Researcher: The target is YacC, an uncharacterized Escherichia coli protein: YALSESEAEDMADLTAVFVFLKNDCGYQNLPNGQIRRALVFFAQQNQWDLSNYDTFDMKALGEDSYRDLSGIGIPVAKKCKALARDSLSLLAYVK

The starting antibody Fv is: VH: QVQLVQSGAEVKKPGASVKVSCKAFGYASTYSIIHWVRQAPGQGLEWVGWIILVFGKTNYAQKFQGRVTMTRDTSISTAYMELSRLRSDDTAVYYCARTGFSPPALSIWGQGTMVTVSS VL: DIQMTQSPSSVSASVGDRVTIACRASESISNDLNWYQQRPGKAPQLLIYAASRLYSGVPSRFSGSGSGTDFTLTINSLQPEDFATYYCQQSYSTPWTFGGGTKLEIK

In silico complex, binder last:
Amino acid sequence: YALSESEAEDMADLTAVFVFLKNDCGYQNLPNGQIRRALVFFAQQNQWDLSNYDTFDMKALGEDSYRDLSGIGIPVAKKCKALARDSLSLLAYVK
Amino acid sequence: QVQLVQSGAEVKKPGASVKVSCKAFGYASTYSIIHWVRQAPGQGLEWVGWIILVFGKTNYAQKFQGRVTMTRDTSISTAYMELSRLRSDDTAVYYCARTGFSPPALSIWGQGTMVTVSS
Amino acid sequence: DIQMTQSPSSVSASVGDRVTIACRASESISNDLNWYQQRPGKAPQLLIYAASRLYSGVPSRFSGSGSGTDFTLTINSLQPEDFATYYCQQSYSTPWTFGGGTKLEIK
Repeated sequence: YALSESEAEDMADLTAVFVFLKNDCGYQNLPNGQIRRALVFFAQQNQWDLSNYDTFDMKALGEDSYRDLSGIGIPVAKKCKALARDSLSLLAYVK
Repeated sequence: QVQLVQSGAEVKKPGASVKVSCKAFGYASTYSIIHWVRQAPGQGLEWVGWIILVFGKTNYAQKFQGRVTMTRDTSISTAYMELSRLRSDDTAVYYCARTGFSPPALSIWGQGTMVTVSS
Repeated sequence: DIQMTQSPSSVSASVGDRVTIACRASESISNDLNWYQQRPGKAPQLLIYAASRLYSGVPSRFSGSGSGTDFTLTINSLQPEDFATYYCQQSYSTPWTFGGGTKLEIK
């Protein structure tokens, strides 16, 4: 199984969540390497094949997801609390 | 793949309320935005609103403001739409559909729930 | 609210034909325009997003074009399974709104 476009977009959403936590929520010390490993672990848990990952413009997709997440009309503190609750535990699996 | 499975058909009288559920199966993302779209018999598609599962934030079309409530239970990957003070022109198939944060396109749809409002 | 006007409301065509469907927004929506196919008795399915991007698994005979206010869906070499209703939909601003639909019927 190679990644579908929908699966690549879901990877970009998760990337954008970690970038938002790092840039906007005070988690600036999250190592980029750990974030990358968490994304791979997430794909593995969903049984996604990353063999075609490099065929997607993942930087552009991630930037689009970050822009749209940032534009949601909720106070940043509320976004940070919800996103940290739901995503920081994923990092613990890949220390 | 994510699948959206909706609750079964409902028959209601005018003035009643209906609550439709939409459960996600497979890879379930709390970053999903669940939209509700309805279609009256023989008619086109009408957007009702959305809920962002991770935040609980809602946005309703003005036409439904005050009559619709969207909620979720993230522990069972389920979104709900409740429509109150039903009228005969609320008779429709109600679909849930999903997008992530981007792109804003309804890529995955539930099977639909027929709601019939009759005297 | 942004109104979406679809034309024609119906079209009769034969297998193998080329069909075009127009969609006009009441104000600029950039490229935030999606196309859906709905077969009788079934939920809609995404065909095209961002005006021109083909969704995964959609046959290449479908294509979309346009930006701003004027958009087109084209179906080349019509197949029997393509007889359905097609909707455009803007995702530029809430409330999200759909065109009135175009019913594609066999001639």

How does it sit?

Modeller: All structures and binding effects here come from computation, not measurement. Numbering runs sequentially along each chain, and residues named without an antibody chain are the target's. Heavy-chain I52, V54 and F55 in CDR-H2 cover a hydrophobic patch including L69, I72, I74 and L83. CDR-H1 lies against L14, V17 and F42. CDR-H3 faces acidic residues, with heavy-chain R98 salt-bridging D10, and the light chain reaches E5.

Researcher: The first candidate has heavy-chain Y to I at position 27, Y to I at position 31 and P to K at position 103. What happens?

Modeller: The first tyrosine touches D10, F42, N46 and W48, the second L14, V17 and L83, and the proline E9. The set is predicted to boost binding and becomes the incumbent, the design that further mutations build on. Heavy-chain I27 only grazes N46, heavy-chain I31 meets D10, D13 and L14, and the lysine salt-bridges E9, perhaps offsetting the lost aromatic packing.

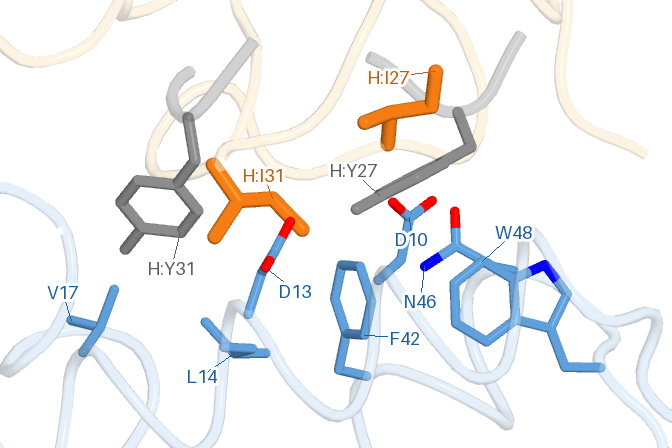
Heavy-chain Y to I at positions 27 and 31 near L14 and F42, with old side chains gray, new ones orange and target residues blue. Only one of the repeated predictions is pictured each time, with dashes for its possible hydrogen bonds; the description keeps to bonds found in a majority of the models.

Researcher: Next, heavy-chain I to Y at position 27, I to F at position 31 and A to R at position 105?

Modeller: The isoleucines sit as described, and the alanine has no stable contact. This is predicted to be beneficial, giving a new incumbent. The tyrosine meets L14, F42 and L90, the phenylalanine V17, L83, D86 and S87, and the arginine pairs with E5 and E9. Both aromatic bulk and complementary charge may contribute.

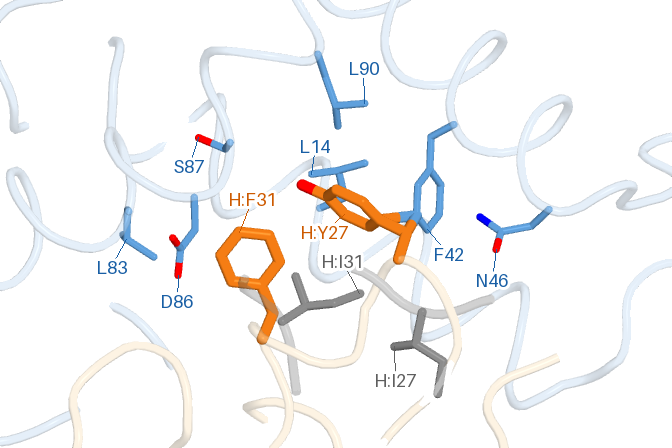
Heavy-chain I to Y at position 27 and I to F at position 31, near F42 and L83.

Researcher: Heavy-chain T to I at position 30, K to P at position 103 and R to A at position 105?

Modeller: The threonine grazes D86, the lysine now engages E9, D13 and S65, and the arginine bridges E5 and E9. These mutations are predicted to diminish binding. Isoleucine touches D86 and proline E9, but the salt bridges from both basic residues vanish, a possible cause.

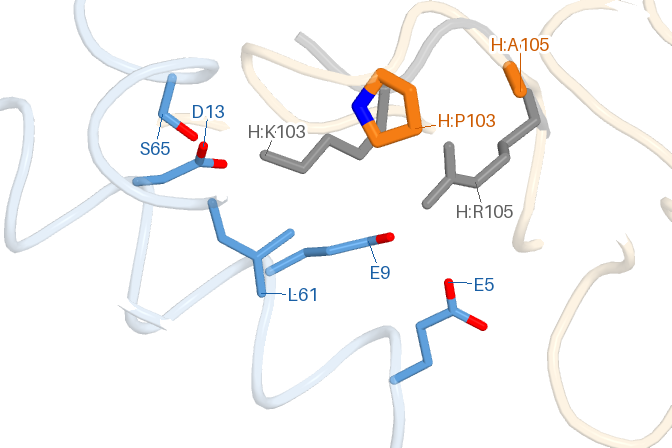
Heavy-chain K to P at position 103 and R to A at position 105, near E5, E9 and D13.

Researcher: What about heavy-chain F to H at position 31 and K to L at position 57, with light-chain S to H at position 56?

Modeller: The phenylalanine lies against V17 and L83, the lysine against I74, and the serine's backbone hydrogen-bonds to E5. The combination is predicted to be deleterious. The I74 and E5 contacts survive, but heavy-chain H31 shifts to D13 and L14, suggesting that leaving V17 and L83 costs something.

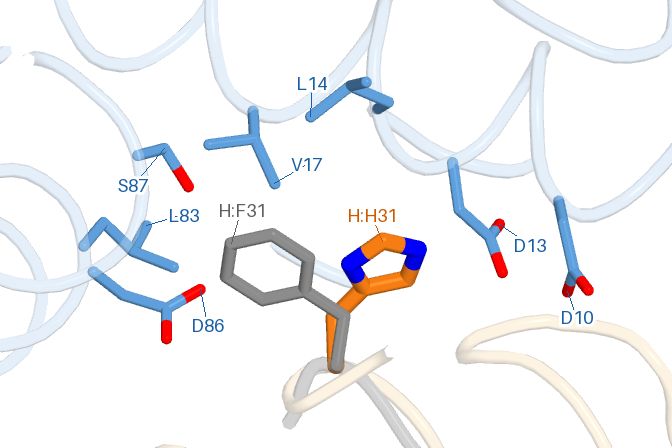
Heavy-chain F to H at position 31, near D13, V17 and L83.

Researcher: Heavy-chain F to R at positions 31 and 101, plus S to N at position 102?

Modeller: The first phenylalanine covers V17 and L83, the second D13, L69 and I72, and the serine touches D68. Binding is predicted to diminish sharply. Both arginines salt-bridge D13 and D68, and asparagine hydrogen-bonds to D64. Those pairings probably cannot repay putting charges where rings cover hydrophobic surface.

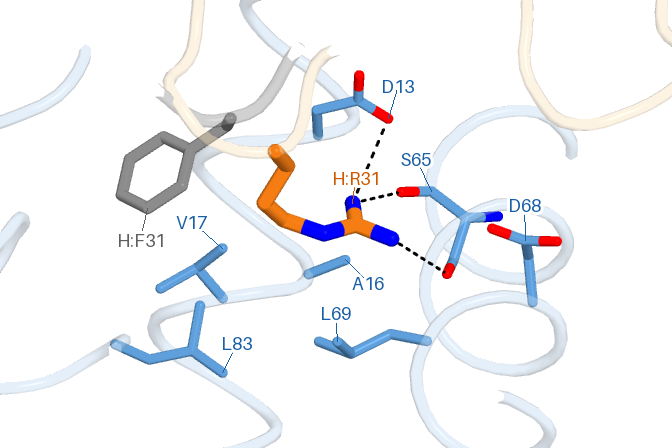
Heavy-chain F to R at position 31, near D13, V17 and D68.

Researcher: Heavy-chain T to Y at position 30, with light-chain Y to L at position 55 and S to K at position 56?

Modeller: The threonine skims D86, and both light-chain residues contact E5. The predicted effect is deleterious. The new tyrosine reaches F42 and D86, the E5 contacts persist, and lysine adds T55 and F56. These contacts don't explain the decline.

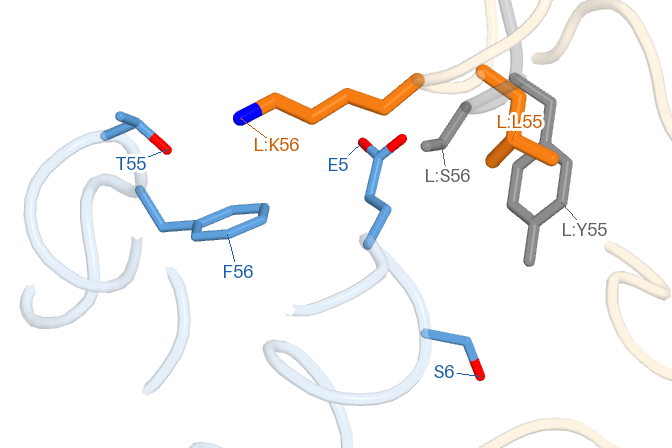
Light-chain Y to L at position 55 and S to K at position 56, near E5, T55 and F56.

Researcher: And heavy-chain F to Y at position 55, R to N at position 98 and S to R at position 102?

Modeller: The phenylalanine nestles among L69, I72, I74, K79, A82 and L83, the arginine pairs with D10, and the serine meets D68. This is predicted to be strongly deleterious. No reliable binding arrangement emerges, so a buried hydroxyl or a lost salt bridge is only a guess.

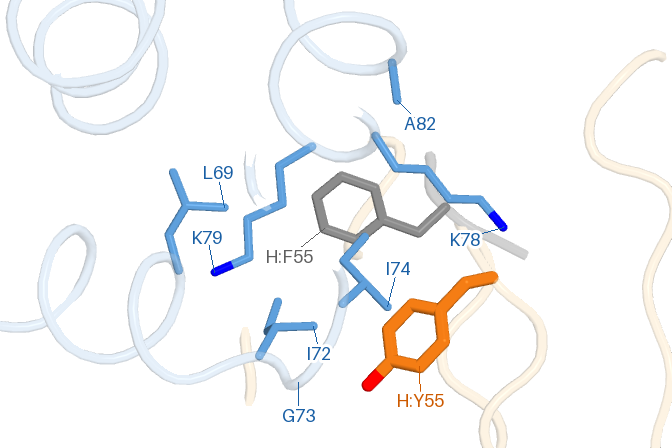
Heavy-chain F to Y at position 55, with L69, I72 and I74.

Researcher: Heavy-chain Y to W at position 27, F to K at position 101 and K to N at position 103?

Modeller: The tyrosine touches L14, F42 and L90, the phenylalanine D13, L69 and I72, and the lysine E9, D13 and S65. The set is predicted to diminish binding greatly. Tryptophan packs broadly, but the new lysine keeps only D13 and asparagine disengages. Losing the ring at heavy-chain 101 is again a plausible cause.

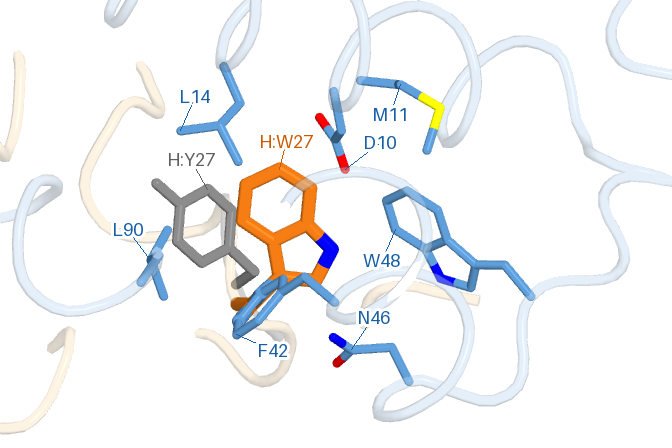
Heavy-chain Y to W at position 27, near F42, N46 and W48.

Researcher: Heavy-chain K to P at position 103, P to Y at position 104 and R to P at position 105?

Modeller: The lysine salt-bridges D13, the arginine E5 and E9, and the proline has no lasting partner. The prediction is neutral, so the incumbent stays. The replacements merely brush D68 and E9, which suggests those bridges are dispensable here.

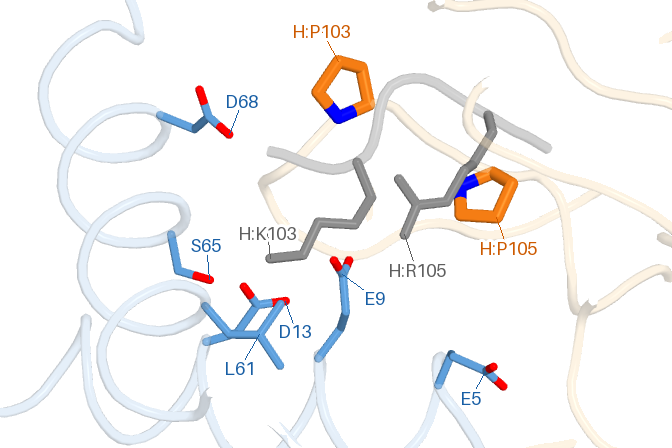
Heavy-chain K to P at position 103 and R to P at position 105, near E9 and D13.

Researcher: Heavy-chain Y to M at position 27 and K to Y at position 103, with light-chain Y to E at position 49?

Modeller: The outgoing residues' partners include F42, D13 and E5, respectively. Binding is predicted to stay about level. Methionine retains F42 and L90, the new tyrosine hydrogen-bonds to D64, and glutamate sits near the like-charged E5. Gains and losses may cancel.

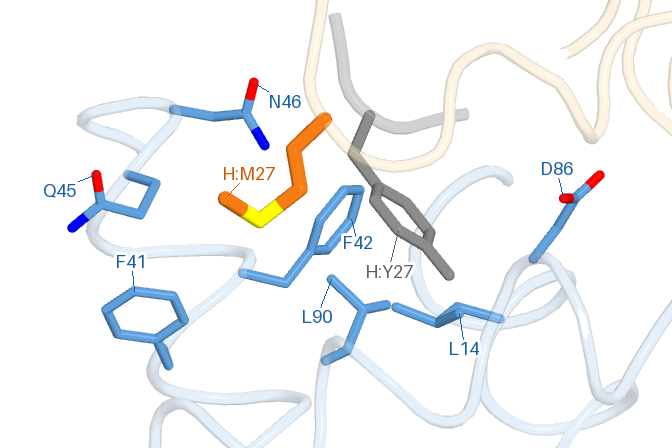
Heavy-chain Y to M at position 27, near F41, F42 and L90.

Researcher: How about heavy-chain F to Y at position 31, G to H at position 100 and K to P at position 103?

Modeller: The phenylalanine covers V17 and L83, while the glycine grazes D13 and the lysine salt-bridges it. This is predicted to be neutral. Tyrosine keeps V17 and L83, and histidine hydrogen-bonds to S6, E9 and D10, possibly balancing the lysine's lost contacts.

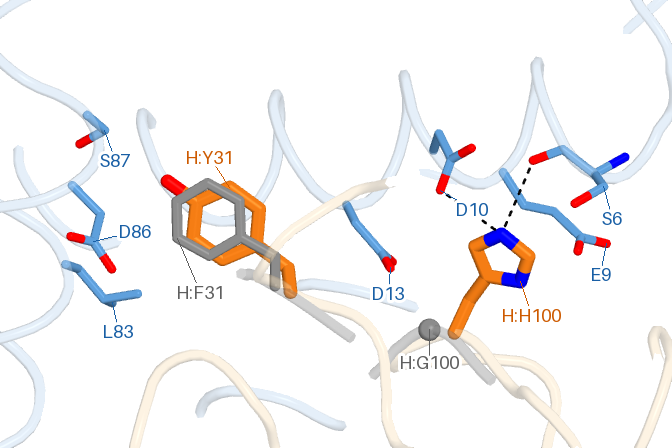
Heavy-chain F to Y at position 31 and G to H at position 100, near E9, D10 and L83.

Researcher: Heavy-chain T to I at position 30 and R to A at position 105, with light-chain Y to R at position 55?

Modeller: The threonine skims D86, the arginine bridges E5 and E9, and the tyrosine touches E5. Little change in binding is predicted. Isoleucine rests on D86 and the other replacements find no steady partner, so this acidic edge seems tolerant.

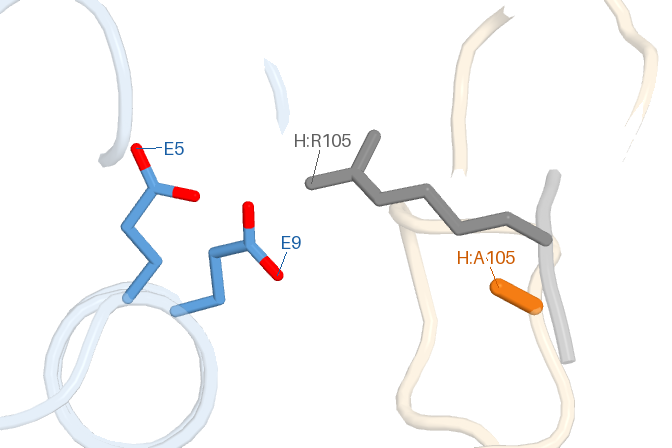
Heavy-chain R to A at position 105, near E5 and E9.

Researcher: Then heavy-chain G to S at position 100, again with heavy-chain R to A at position 105 and light-chain Y to R at position 55?

Modeller: The glycine hardly reaches D13, and the other two contact E5 as before. This candidate is predicted to diminish binding, although serine hydrogen-bonds to E9 and light-chain R55 salt-bridges E5. The contacts offer no clear reason.

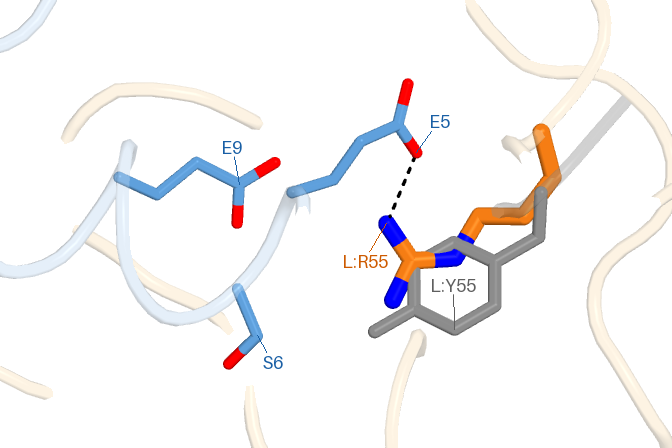
Light-chain Y to R at position 55, near E5, S6 and E9.

Researcher: Heavy-chain A to N at position 28, K to H at position 57 and S to N at position 102?

Modeller: The originals touch D10, I74 and D68, respectively. The mutations are predicted to be neutral together. Heavy-chain N28 loses D10, histidine keeps I74, and heavy-chain N102 spreads over D64, S65 and D68, apparently an even trade.

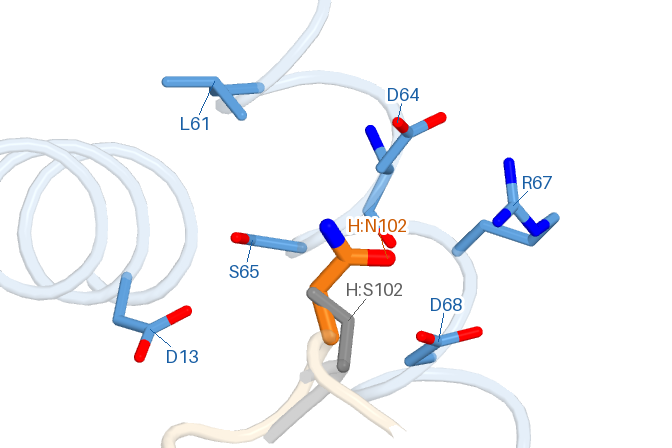
Heavy-chain S to N at position 102, near D64, S65 and D68.

Researcher: Heavy-chain T to R at position 30, K to N at position 103 and R to K at position 105?

Modeller: The threonine grazes D86, the lysine engages E9, D13 and S65, and the arginine E5 and E9. Predicted binding is essentially unchanged. The new arginine hydrogen-bonds to the D86 backbone, while asparagine and lysine both hold E9, so one polar network probably substitutes for another.

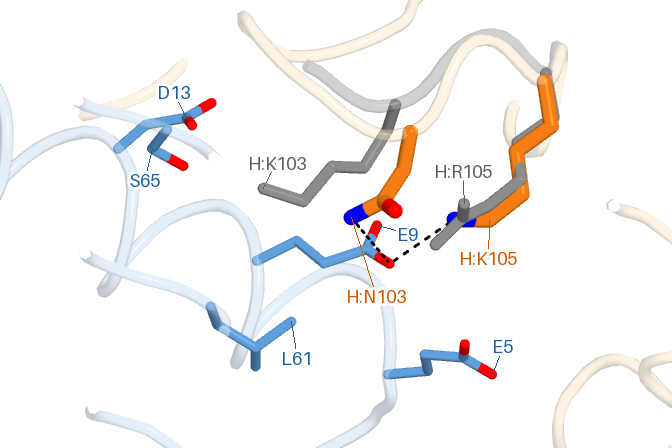
Heavy-chain K to N at position 103 and R to K at position 105, near E5, E9 and D13.

Researcher: Heavy-chain K to P at position 103 and P to R at position 104, with light-chain Y to R at position 55?

Modeller: The lysine engages E9, D13 and S65, the proline nothing consistently, and the tyrosine E5. This is predicted to boost binding and becomes the incumbent. Heavy-chain R104 salt-bridges D68, while the other replacements make only glancing contact. Those two also appear in neutral and deleterious candidates, which points toward the new bridge without isolating it.

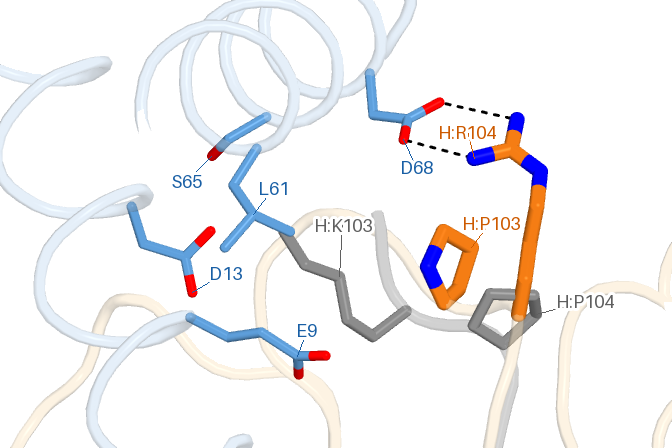
Heavy-chain K to P at position 103 and P to R at position 104, near D13 and D68.

Researcher: Heavy-chain I to L at position 52 and R to N at position 98, with light-chain R to N at position 55?

Modeller: The isoleucine touches I72, heavy-chain R98 pairs with D10, and light-chain R55 skims E5. The result is predicted to be severely deleterious. Leucine keeps I72, but neither asparagine holds a contact. The lost D10 bridge is the likeliest cause.

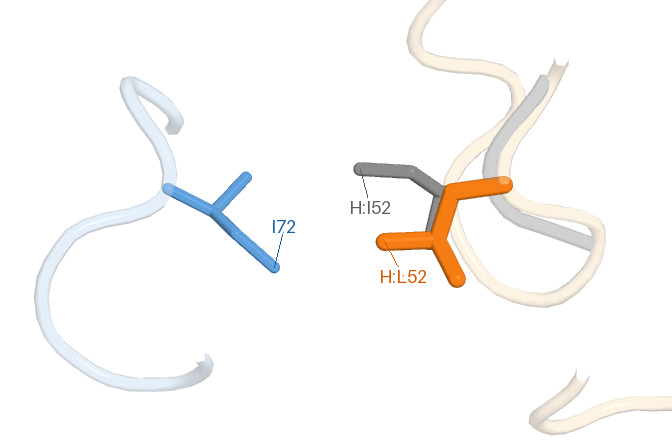
Heavy-chain I to L at position 52, beside I72.

Researcher: Which design comes out best overall?

Modeller: The incumbent carrying heavy-chain F31, R104 and R105 and light-chain R55 has a confidently modelled interface and is predicted to bind far better than the start: VH: QVQLVQSGAEVKKPGASVKVSCKAFGYASTFSIIHWVRQAPGQGLEWVGWIILVFGKTNYAQKFQGRVTMTRDTSISTAYMELSRLRSDDTAVYYCARTGFSPRRLSIWGQGTMVTVSS VL: DIQMTQSPSSVSASVGDRVTIACRASESISNDLNWYQQRPGKAPQLLIYAASRLRSGVPSRFSGSGSGTDFTLTINSLQPEDFATYYCQQSYSTPWTFGGGTKLEIK

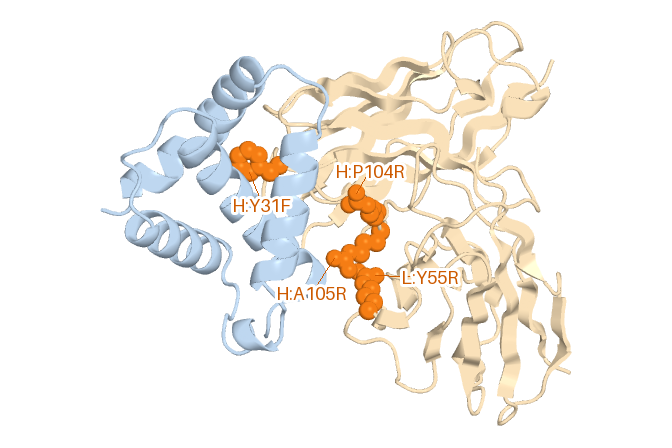
The final complex, with the target pale blue, the binder pale orange and side chains differing from the start as orange spheres.

Researcher: What does this target want from a binder?

Modeller: The predictions favor a hydrophobic center bordered by well-placed positive charge. Phenylalanines at heavy-chain 31, 55 and 101 cover the surface around V17, L69, I72 and L83, with a large side chain at heavy-chain 27 against F42. Arginines at heavy-chain 98 and 104 pair with D10 and D68, while heavy-chain 103 and 105 seem more forgiving.

Because mutations come in groups, each assignment is an inference. Still, the predictions argue against charged replacements for the central rings and against removing heavy-chain R98. Extra salt bridges are not expected to make up for lost central packing.